Scientist: The target is the SET domain-containing protein from Polarella glacialis: MDADAVHIVATEFGFGLQCHHHPMNVGDIFCREEPCVSIHEADMMDMAMCDDVLGLPVTSRYGKIGLLLLKQDCLSKVLAFCEGRQELFSPSFLSQVSIAAQEMSEDFVEGADTFSDTQEKYRQALISFQSNAWRGPGDGRFSLYQTICRANHSCSPNALVGNDNGKGMFTALQTIAPGDEIRPSYVSVEVLESSVIERRQVLAQGWGFWCGCHRCMSEASCSRE

The starting minibinder is: DSSVEEVLKLIESLRDEVGEDSILALVRIIVAFRRNMDEESFEEVIESLAEVLGLSKEEAMDLIEEEKKNGVLTKSSSSSSS

Structure prediction before any mutation:
């Protein structure tokens, strides 16, 4: 049904979504789906209130996310998603994730080949989760969606990602023809108001890519910055 | 300017078919196009939405803020949460 509205395609940078058989008009809702992974901040707060046995050294945000992913047995689902170029991410983020992965490896090694392999798996899972999850500003829920998370970013998006009682969905912001790529914005409207340099820096540090959307390419050509 | 005209047309189309999905989509489109609207245009959009839905201007604003807060998603970020 809604799953037939879009088609996952290979791109030179990984994957993307295309409008499949039917054109979309402004306001059309499509690709409504349940999250395949969902983490709520309330669960992280409850974890911090655990007894002495669970009073683990993992107290950081990323460590708590990691423990919840392990508890839900979701690592393989999370690792199925792509992330950007790690050298572009914020160094602070990468450091915090590495520390969290080390802490998780020391306490929760299950069926691991080596400590190093387990640590790297946890590190990759945290990066993948953080770069693919969707969330509202006032919503405490972080969700991965099997189809929606495959969409690439545009600073001039043609679709909006929204929540409807826990389900993710797209709303078309313009006419979308069959074969057109579906590109929402990863970032808020406020970030979209900033300069091409500021937008590119936010996207690089947060999601590991230098934005090459039509708007960014056009603005960069005019400004030569 | 053309974004405002498209939004106003969508608001008027609600008179013909009012449904939860149509209202949801329209309000989220208003959130998405807010950057394209000066204050005068946004006021016109709010007044039109309020009229069509039978709401006060304050109620229409509350609806937009609720969807901006809880309905419209962005990707979670590795940095200071973005």
């Amino acid at each position: 049904m809604d799953a037939d509205a879009v088609h996952i395609v290979a791109t030179e940078f990984g994957f993307g979504l295309q409008c499949h058989h039917h054109p979309m008009n402004v306001g059309d809702i499509f690709c409504r789906e349940e999250p395949c992974v969902s983490i709520h901040e309330a669960d992280m707060m409850d974890m911090a209130m655990c007894d002495d046995v669970l009073g683990l050294p993992v107290t950081s945000r990323y460590g708590k996310i990691g423990l919840l992913l392990l508890k839900q047995d979701c690592l393989s689902k999370v690792l199925a998603f792509c992330e950007g170029r790690q050298e572009l991410f914020s160094p602070s983020f990468l450091s915090q994730v590495s520390i969290a992965a080390q802490e998780m490896s020391e306490d929760f090694v299950e069926g691991a080949d080596t400590f190093s392999d387990t640590q790297e798996k946890y590190r990759q899972a945290l990066i993948s989760f953080q770069s693919n999850a969707w969330r509202g500003p006032g919503d405490g829920r972080f969700s991965l969606y099997q189809t929606i998370c495959r969409a690439n970013h545009s600073c001039s998006p043609n679709a909006l990602v929204g929540n409807d009682n826990g389900k993710g969905m797209f709303t078309a912001l313009q006419t979308i023809a069959p074969g057109d790529e579906i590109r929402p914005s990863y970032v808020s409207v406020e970030v979209l108001e900033s300069s091409v340099i500021e937008r590119r820096q936010v996207l690089a540090q947060g999601w590991g890519f230098w934005c090459g959307c039509h708007r960014c390419m056009s603005e960069a050509s005019c400004s030569r910055e | 300017d053309s974004s405002v005209e498209e939004v106003l047309k969508l608001i008027e189309s609600l008179r013909d078919e009012v449904g939860e999905d149509s209202i949801l989509a329209l309000v989220r489109i208003i959130v998405a196009f807010r950057r394209n609207m000066d204050e005068e245009s946004f006021e016109e959009v709010i007044e039109s939405l309020a009229e069509v839905l039978g709401l006060s201007k304050e109620e229409a604003m509350d609806l937009i803020e609720e969807e901006k807060k809880n309905g419209v998603l962005t990707k979670s970020s590795s940095s200071s949460s973005s």

Colleague: All structures and binding changes here are computed predictions, not measurements.

Scientist: Does D21->A/L73->K in the binder improve complementarity with the target?

Colleague: No, predicted binding worsens sharply. In the parent, our best design so far, D21 forms a salt bridge with target R32, and L73 nestles against target W134, R135 and V161 to N163. The variant cannot be placed reliably, but losing an ion pair and burying a charge could both be costly.

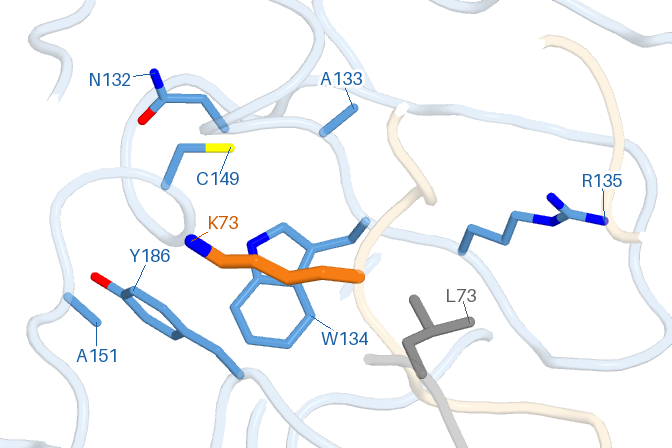
L73->K overlaid on the parent's pose near target W134 and R135, with the old side chain gray, the new orange and target residues blue. Only one of the repeated predictions is pictured each time, with dashes for its possible hydrogen bonds; the text counts only contacts that most of the models share.

Scientist: If we make I29->M/K75->L, do we lose predicted affinity?

Colleague: Yes, it falls steeply, leaving no dependable pose. Binder I29 touches target V26 and T171, while K75 lies against target W134, Y186 and W207 and hydrogen-bonds to the S131 backbone. Leucine lacks lysine's amine, which may matter, though methionine could contribute too.

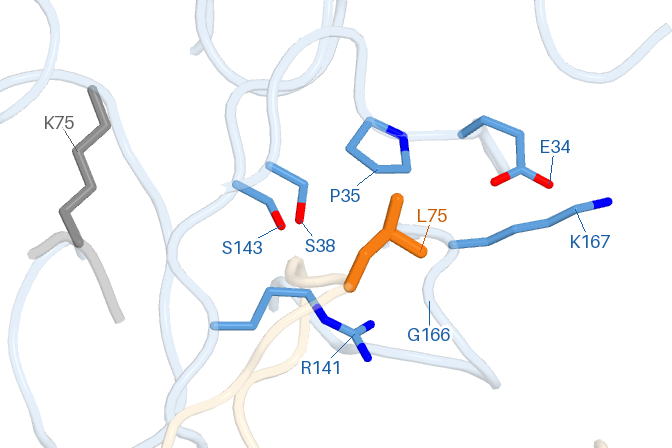
K75->L overlaid on the parent's pose, with target E34, R141 and S143.

Scientist: Is the binder worse than the parent after F33->I/G71->A/S78->A?

Colleague: Yes, it is predicted to bind far worse. I33 still touches target L173, but A71 loses the backbone hydrogen bond to target N163, and A78 loses those to target Y62, Q205 and G206. Binder D21's salt bridge also disappears. These polar losses plausibly add up.

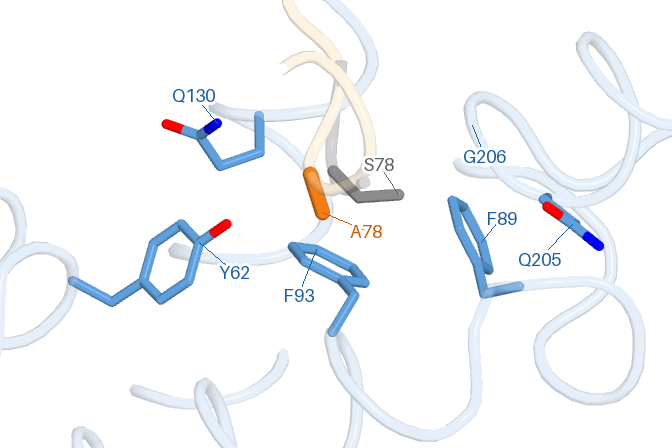
S78->A beside target Y62, F93, Q205 and G206.

Scientist: Does L24->A/K69->T/L73->F improve the fit?

Colleague: No, modelled binding is much weaker. In the parent, L24 contacts target M169, K69 bonds to the target G138 backbone, and L73 sits against target W134. Without a trustworthy pose for the variant, the blame cannot be divided.

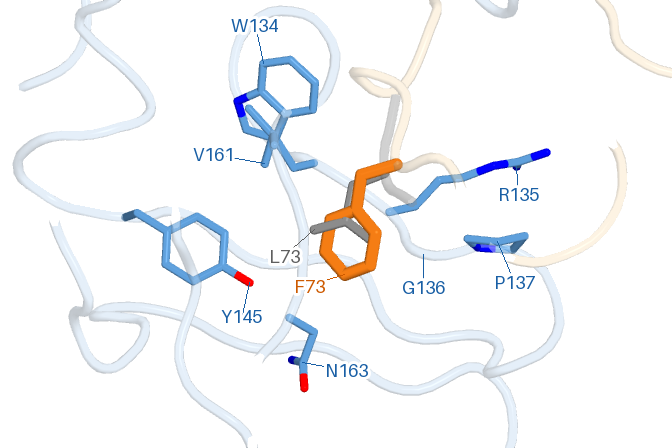
L73->F among target W134, R135 and Y145.

Scientist: Do we lose affinity with E20->R/L26->A/G71->N?

Colleague: No, we gain predicted affinity, and this becomes the parent. E20 has no lasting contact, whereas R20 forms a salt bridge with target D164, despite target R32 nearby. N71 keeps the backbone bond to target N163 and adds another hydrogen bond and packing there. Position 26 stays off the interface. Either new polar pairing could explain the gain.

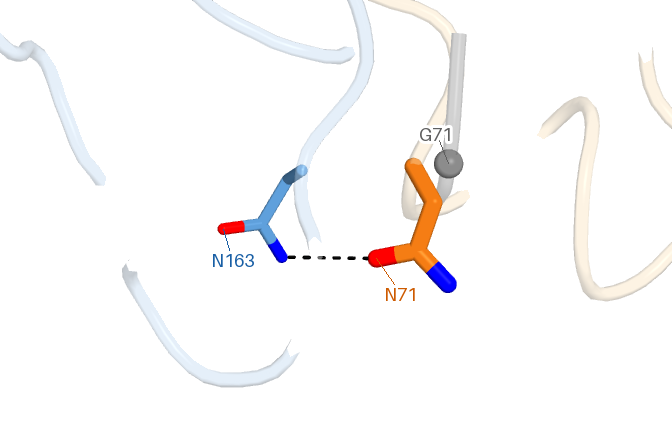
G71->N beside target N163.

Scientist: Is the binder worse after R20->V/L73->T?

Colleague: Yes, far worse in the prediction. V20 gives up the salt bridge to target D164, T73 only grazes target W134, and the binder shifts. Small, polar threonine probably cannot fill the space leucine occupies.

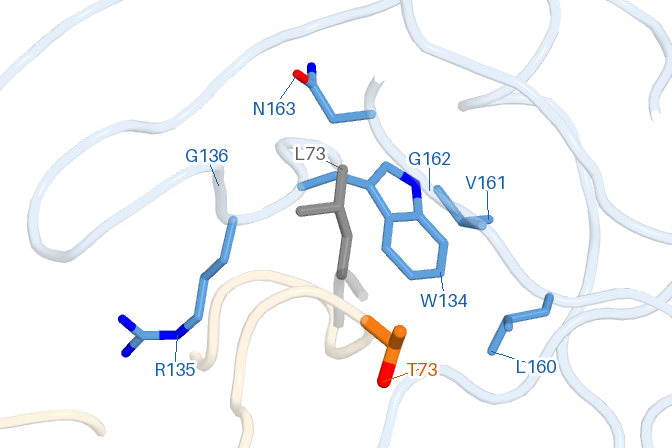
L73->T near target W134, V161 and N163.

Scientist: Does D21->Q/I29->L improve complementarity?

Colleague: No, predicted binding worsens. Q21 trades the salt bridge with target R32 for hydrogen bonds to R32 and D164. L29 keeps target V26 but loses T171 and L173. Neutralizing the ion pair may hurt, though this step doesn't isolate it.

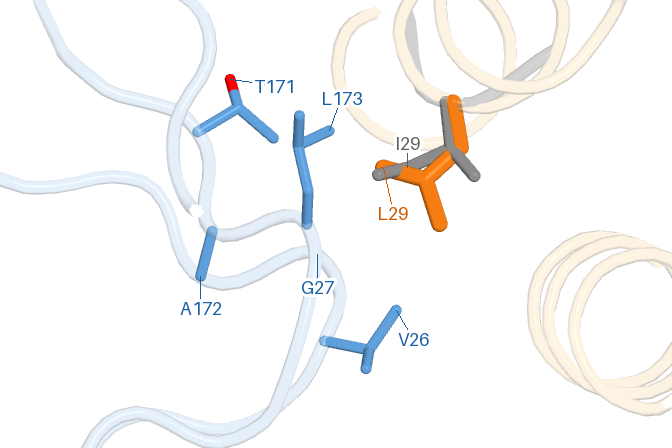
I29->L near target V26, T171 and L173.

Scientist: If we make R28->N/S78->D, do we lose affinity?

Colleague: No, computed affinity is kept, and the parent stays. N28 still touches target L160 but hydrogen-bonds to T171 instead of the N163 backbone. D78 bonds to target Y62 and leaves F93. The exchanges seem to balance.

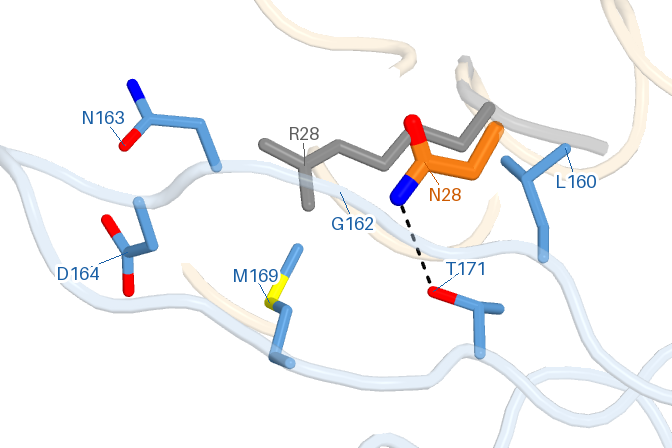
R28->N near target L160, N163 and T171.

Scientist: Is I29->V/K69->R a worse binder than the parent?

Colleague: No, it is predicted to bind better, so both substitutions carry forward. The smaller V29 keeps target V26 while releasing T171 and L173. R69 retains the backbone bond to target G138, and binder L10 now reaches target G27. These contacts don't clearly explain the gain.

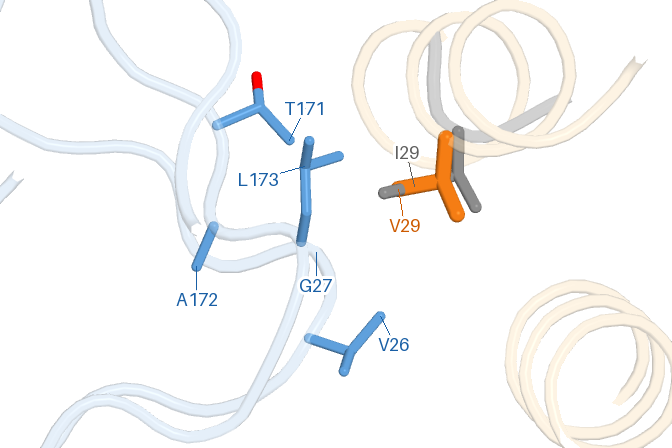
I29->V near target V26, G27 and T171.

Scientist: Does S41->A/S77->D improve the interface?

Colleague: No, predicted binding is essentially unchanged, so we keep the parent. Position 41 makes no lasting contact either way. S77 rests on target W207, whereas D77 merely brushes it and Q130, suggesting that this packing matters little.

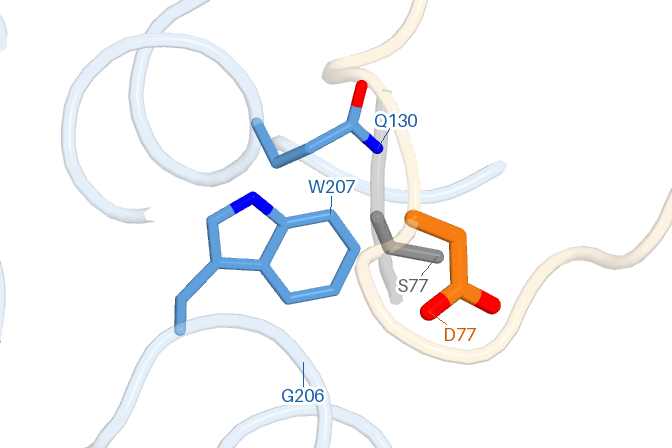
S77->D near target Q130 and W207.

Scientist: Does R20->Y/V29->F/S76->L cost us affinity?

Colleague: Yes, predicted affinity drops greatly. Y20 replaces the salt bridge to target D164 with a hydrogen bond and packing. F29 adds target L173, and L76 adds target F129 and Q130. The lost charge or awkward bulk may outweigh that extra contact.

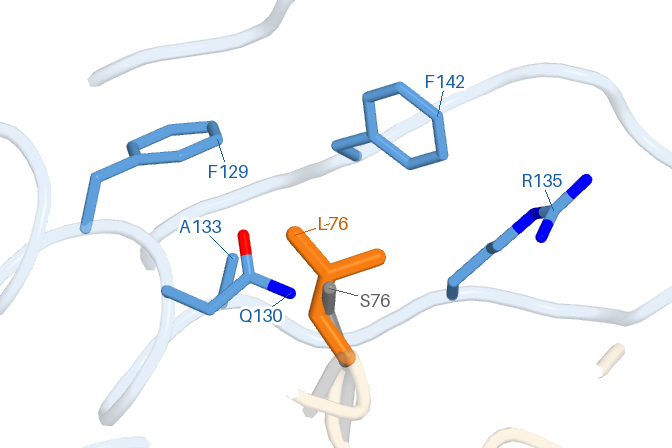
S76->L among target F129, Q130 and F142.

Scientist: Is the binder worse after L24->V/A32->L/N70->Q?

Colleague: Yes, modelled binding is far worse, with no reliable placement. The parent's L24 and N70 only skim the target, while A32 sits against target L173. Leucine might crowd that spot, but this is conjecture.

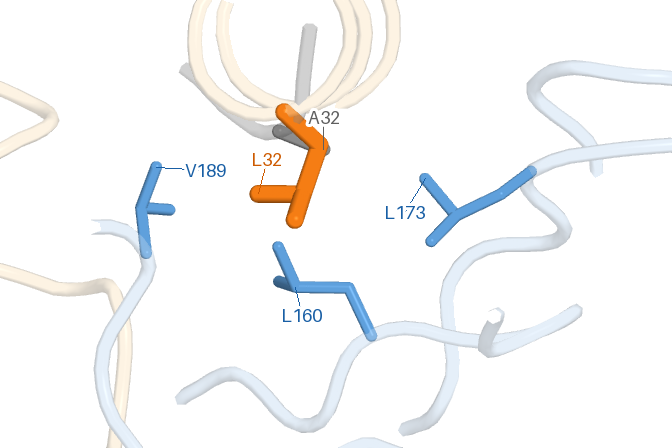
A32->L near target L160, L173 and V189.

Scientist: Does L73->F/S76->V/S78->Y improve complementarity?

Colleague: No, predicted binding stays level, and the parent remains. F73 preserves leucine's contacts and adds target G136 and Y145. V76 keeps the backbone bond to target A133, and Y78 adds target S90 alongside F93. So phenylalanine can fit at 73, and its earlier setback may reflect the accompanying substitutions or the different parent.

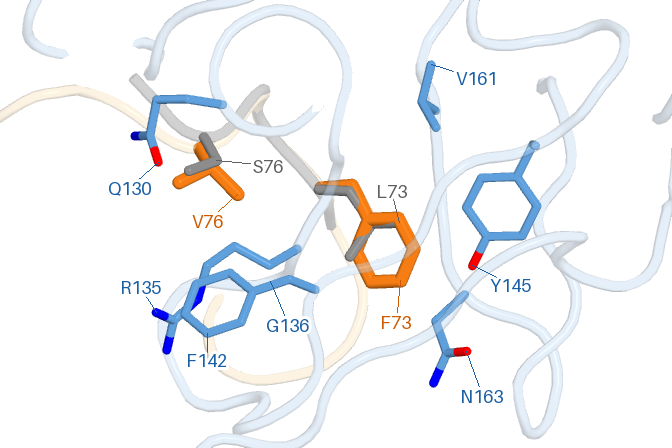
L73->F/S76->V near target R135, F142 and Y145.

Scientist: If we make A32->E/R35->H/S78->L, do we lose affinity?

Colleague: Yes, a large loss is predicted. E32 puts a charge against the target's nonpolar L160 and L173, and H35 loses target V189. L78 moves from target F93 toward Y62, F129 and F142, while binder S76 loses its backbone bonds. Both the misplaced charge and the rearranged loop may hurt.

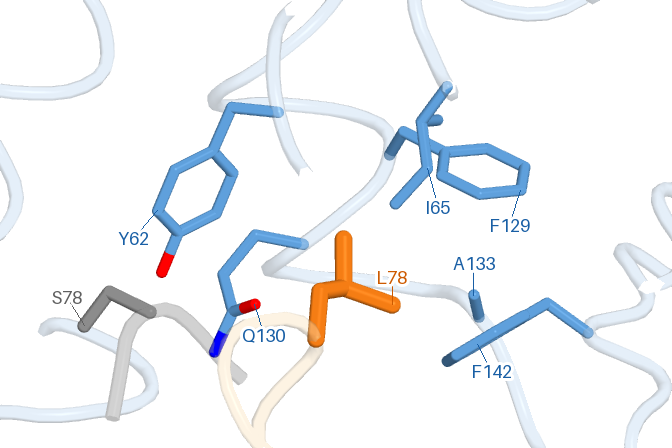
S78->L near target Y62, F129 and F142, with the parent overlaid on the new pose.

Scientist: Is R69->L/V72->I worse than the parent?

Colleague: No, it is expected to bind about the same, and isn't adopted. L69 loses the backbone bond to target G138, which appears dispensable. I72, another branched hydrophobic residue, maintains valine's contact with target L160.

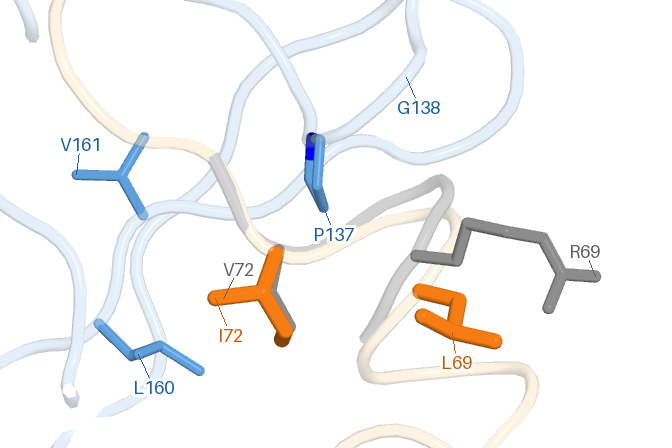
V72->I/R69->L near target P137, G138 and L160.

Scientist: Does F33->V/R69->E/V72->A improve the fit?

Colleague: No, computed binding worsens greatly. V33 loses target L173, A72 loses target L160, and E69 loses the bond to target G138. Binder N71 also loosens its hold on target N163. Since losing the G138 bond is tolerated in the previous step, reduced hydrophobic packing is a likelier cause, though the charge reversal may contribute.

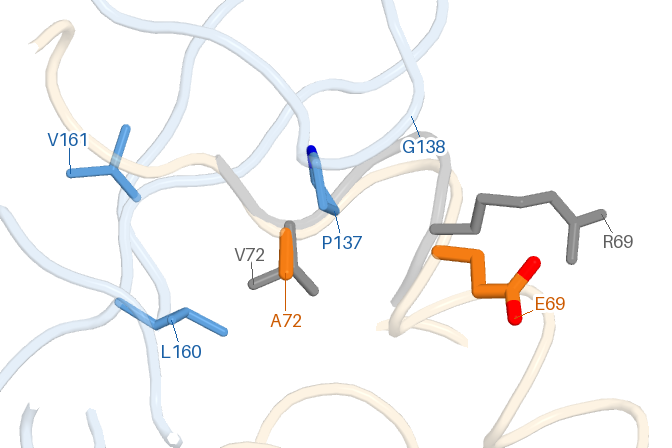
V72->A/R69->E near target P137, G138 and L160.

Scientist: Do we lose affinity with L24->M/A32->G/S78->D?

Colleague: No, predicted affinity rises, making this the parent. M24 makes fuller contact with target D164, and D78 exchanges target F93 for a salt bridge with R61. G32 largely releases target L173, while binder V31 reaches target L160. The ion pair may help, but D78 earlier accompanies a neutral result without forming it, so context seems to matter.

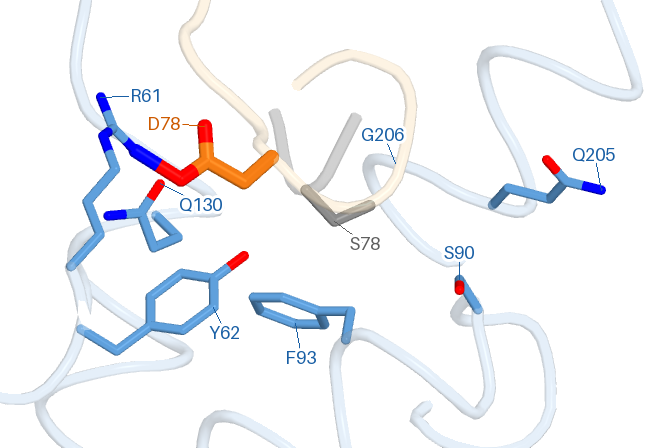
S78->D near target R61, Y62 and F93.

Scientist: Is the binder worse after T74->W/S77->L/S79->L?

Colleague: No, predicted binding is similar, and the parent stands. W74 keeps the backbone bond to target R135 and spreads onto P137, L160 and V189. L77 settles against target W207, while L79 exchanges target F93 and a G206 hydrogen bond for Y62. Binder N71 also loses a hydrogen bond, so polar losses may offset the added packing.

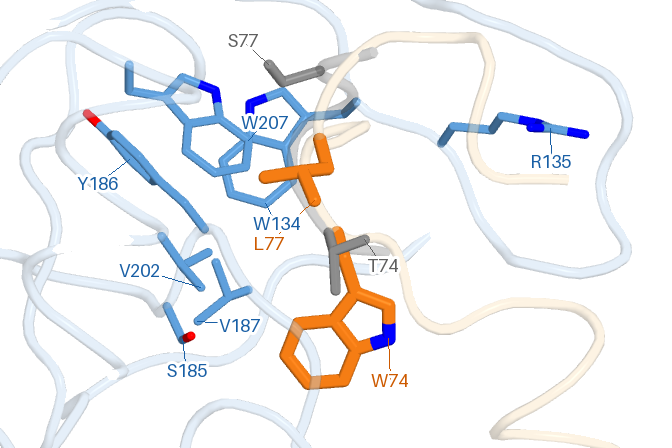
T74->W/S77->L near target R135, V187 and W207.

Scientist: Which design is best overall?

Colleague: The one carrying E20->R/L24->M/L26->A/I29->V/A32->G/K69->R/G71->N/S78->D, predicted to bind far better than the start, with a confidently modelled interface: DSSVEEVLKLIESLRDEVGRDSIMAAVRVIVGFRRNMDEESFEEVIESLAEVLGLSKEEAMDLIEEEKRNNVLTKSSDSSSS

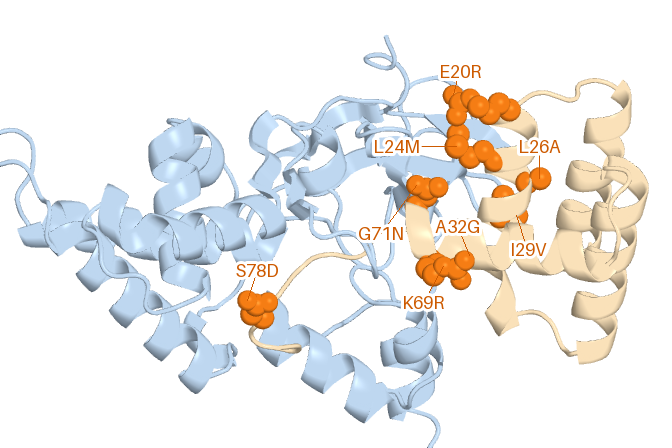
The final complex, with the target pale blue, the binder pale orange and side chains that differ from the start as orange spheres.

Scientist: What does this target want from a binder?

Colleague: The predictions favor a loop whose positions 73 to 76 form backbone hydrogen bonds with target V161, R135, Y186 and A133. Side-chain preferences are inferred, since substitutions always come together. They point to asparagine at 71 for target N163, valine or isoleucine at 72 for target L160, leucine or possibly phenylalanine at 73, lysine at 75 among the target's aromatic rings, and aspartate at 78 for target R61.

On the binder's second helix, they favor R20 and D21 opposite target D164 and R32, methionine at 24, valine at 29 against target V26, and a tiny residue at 32. Positions 69, 74 and 77 look more permissive. They disfavor polar or charged residues at 73, shrinking 72, bulk or charge at 32, and removing the charges at 20, 21 or 75.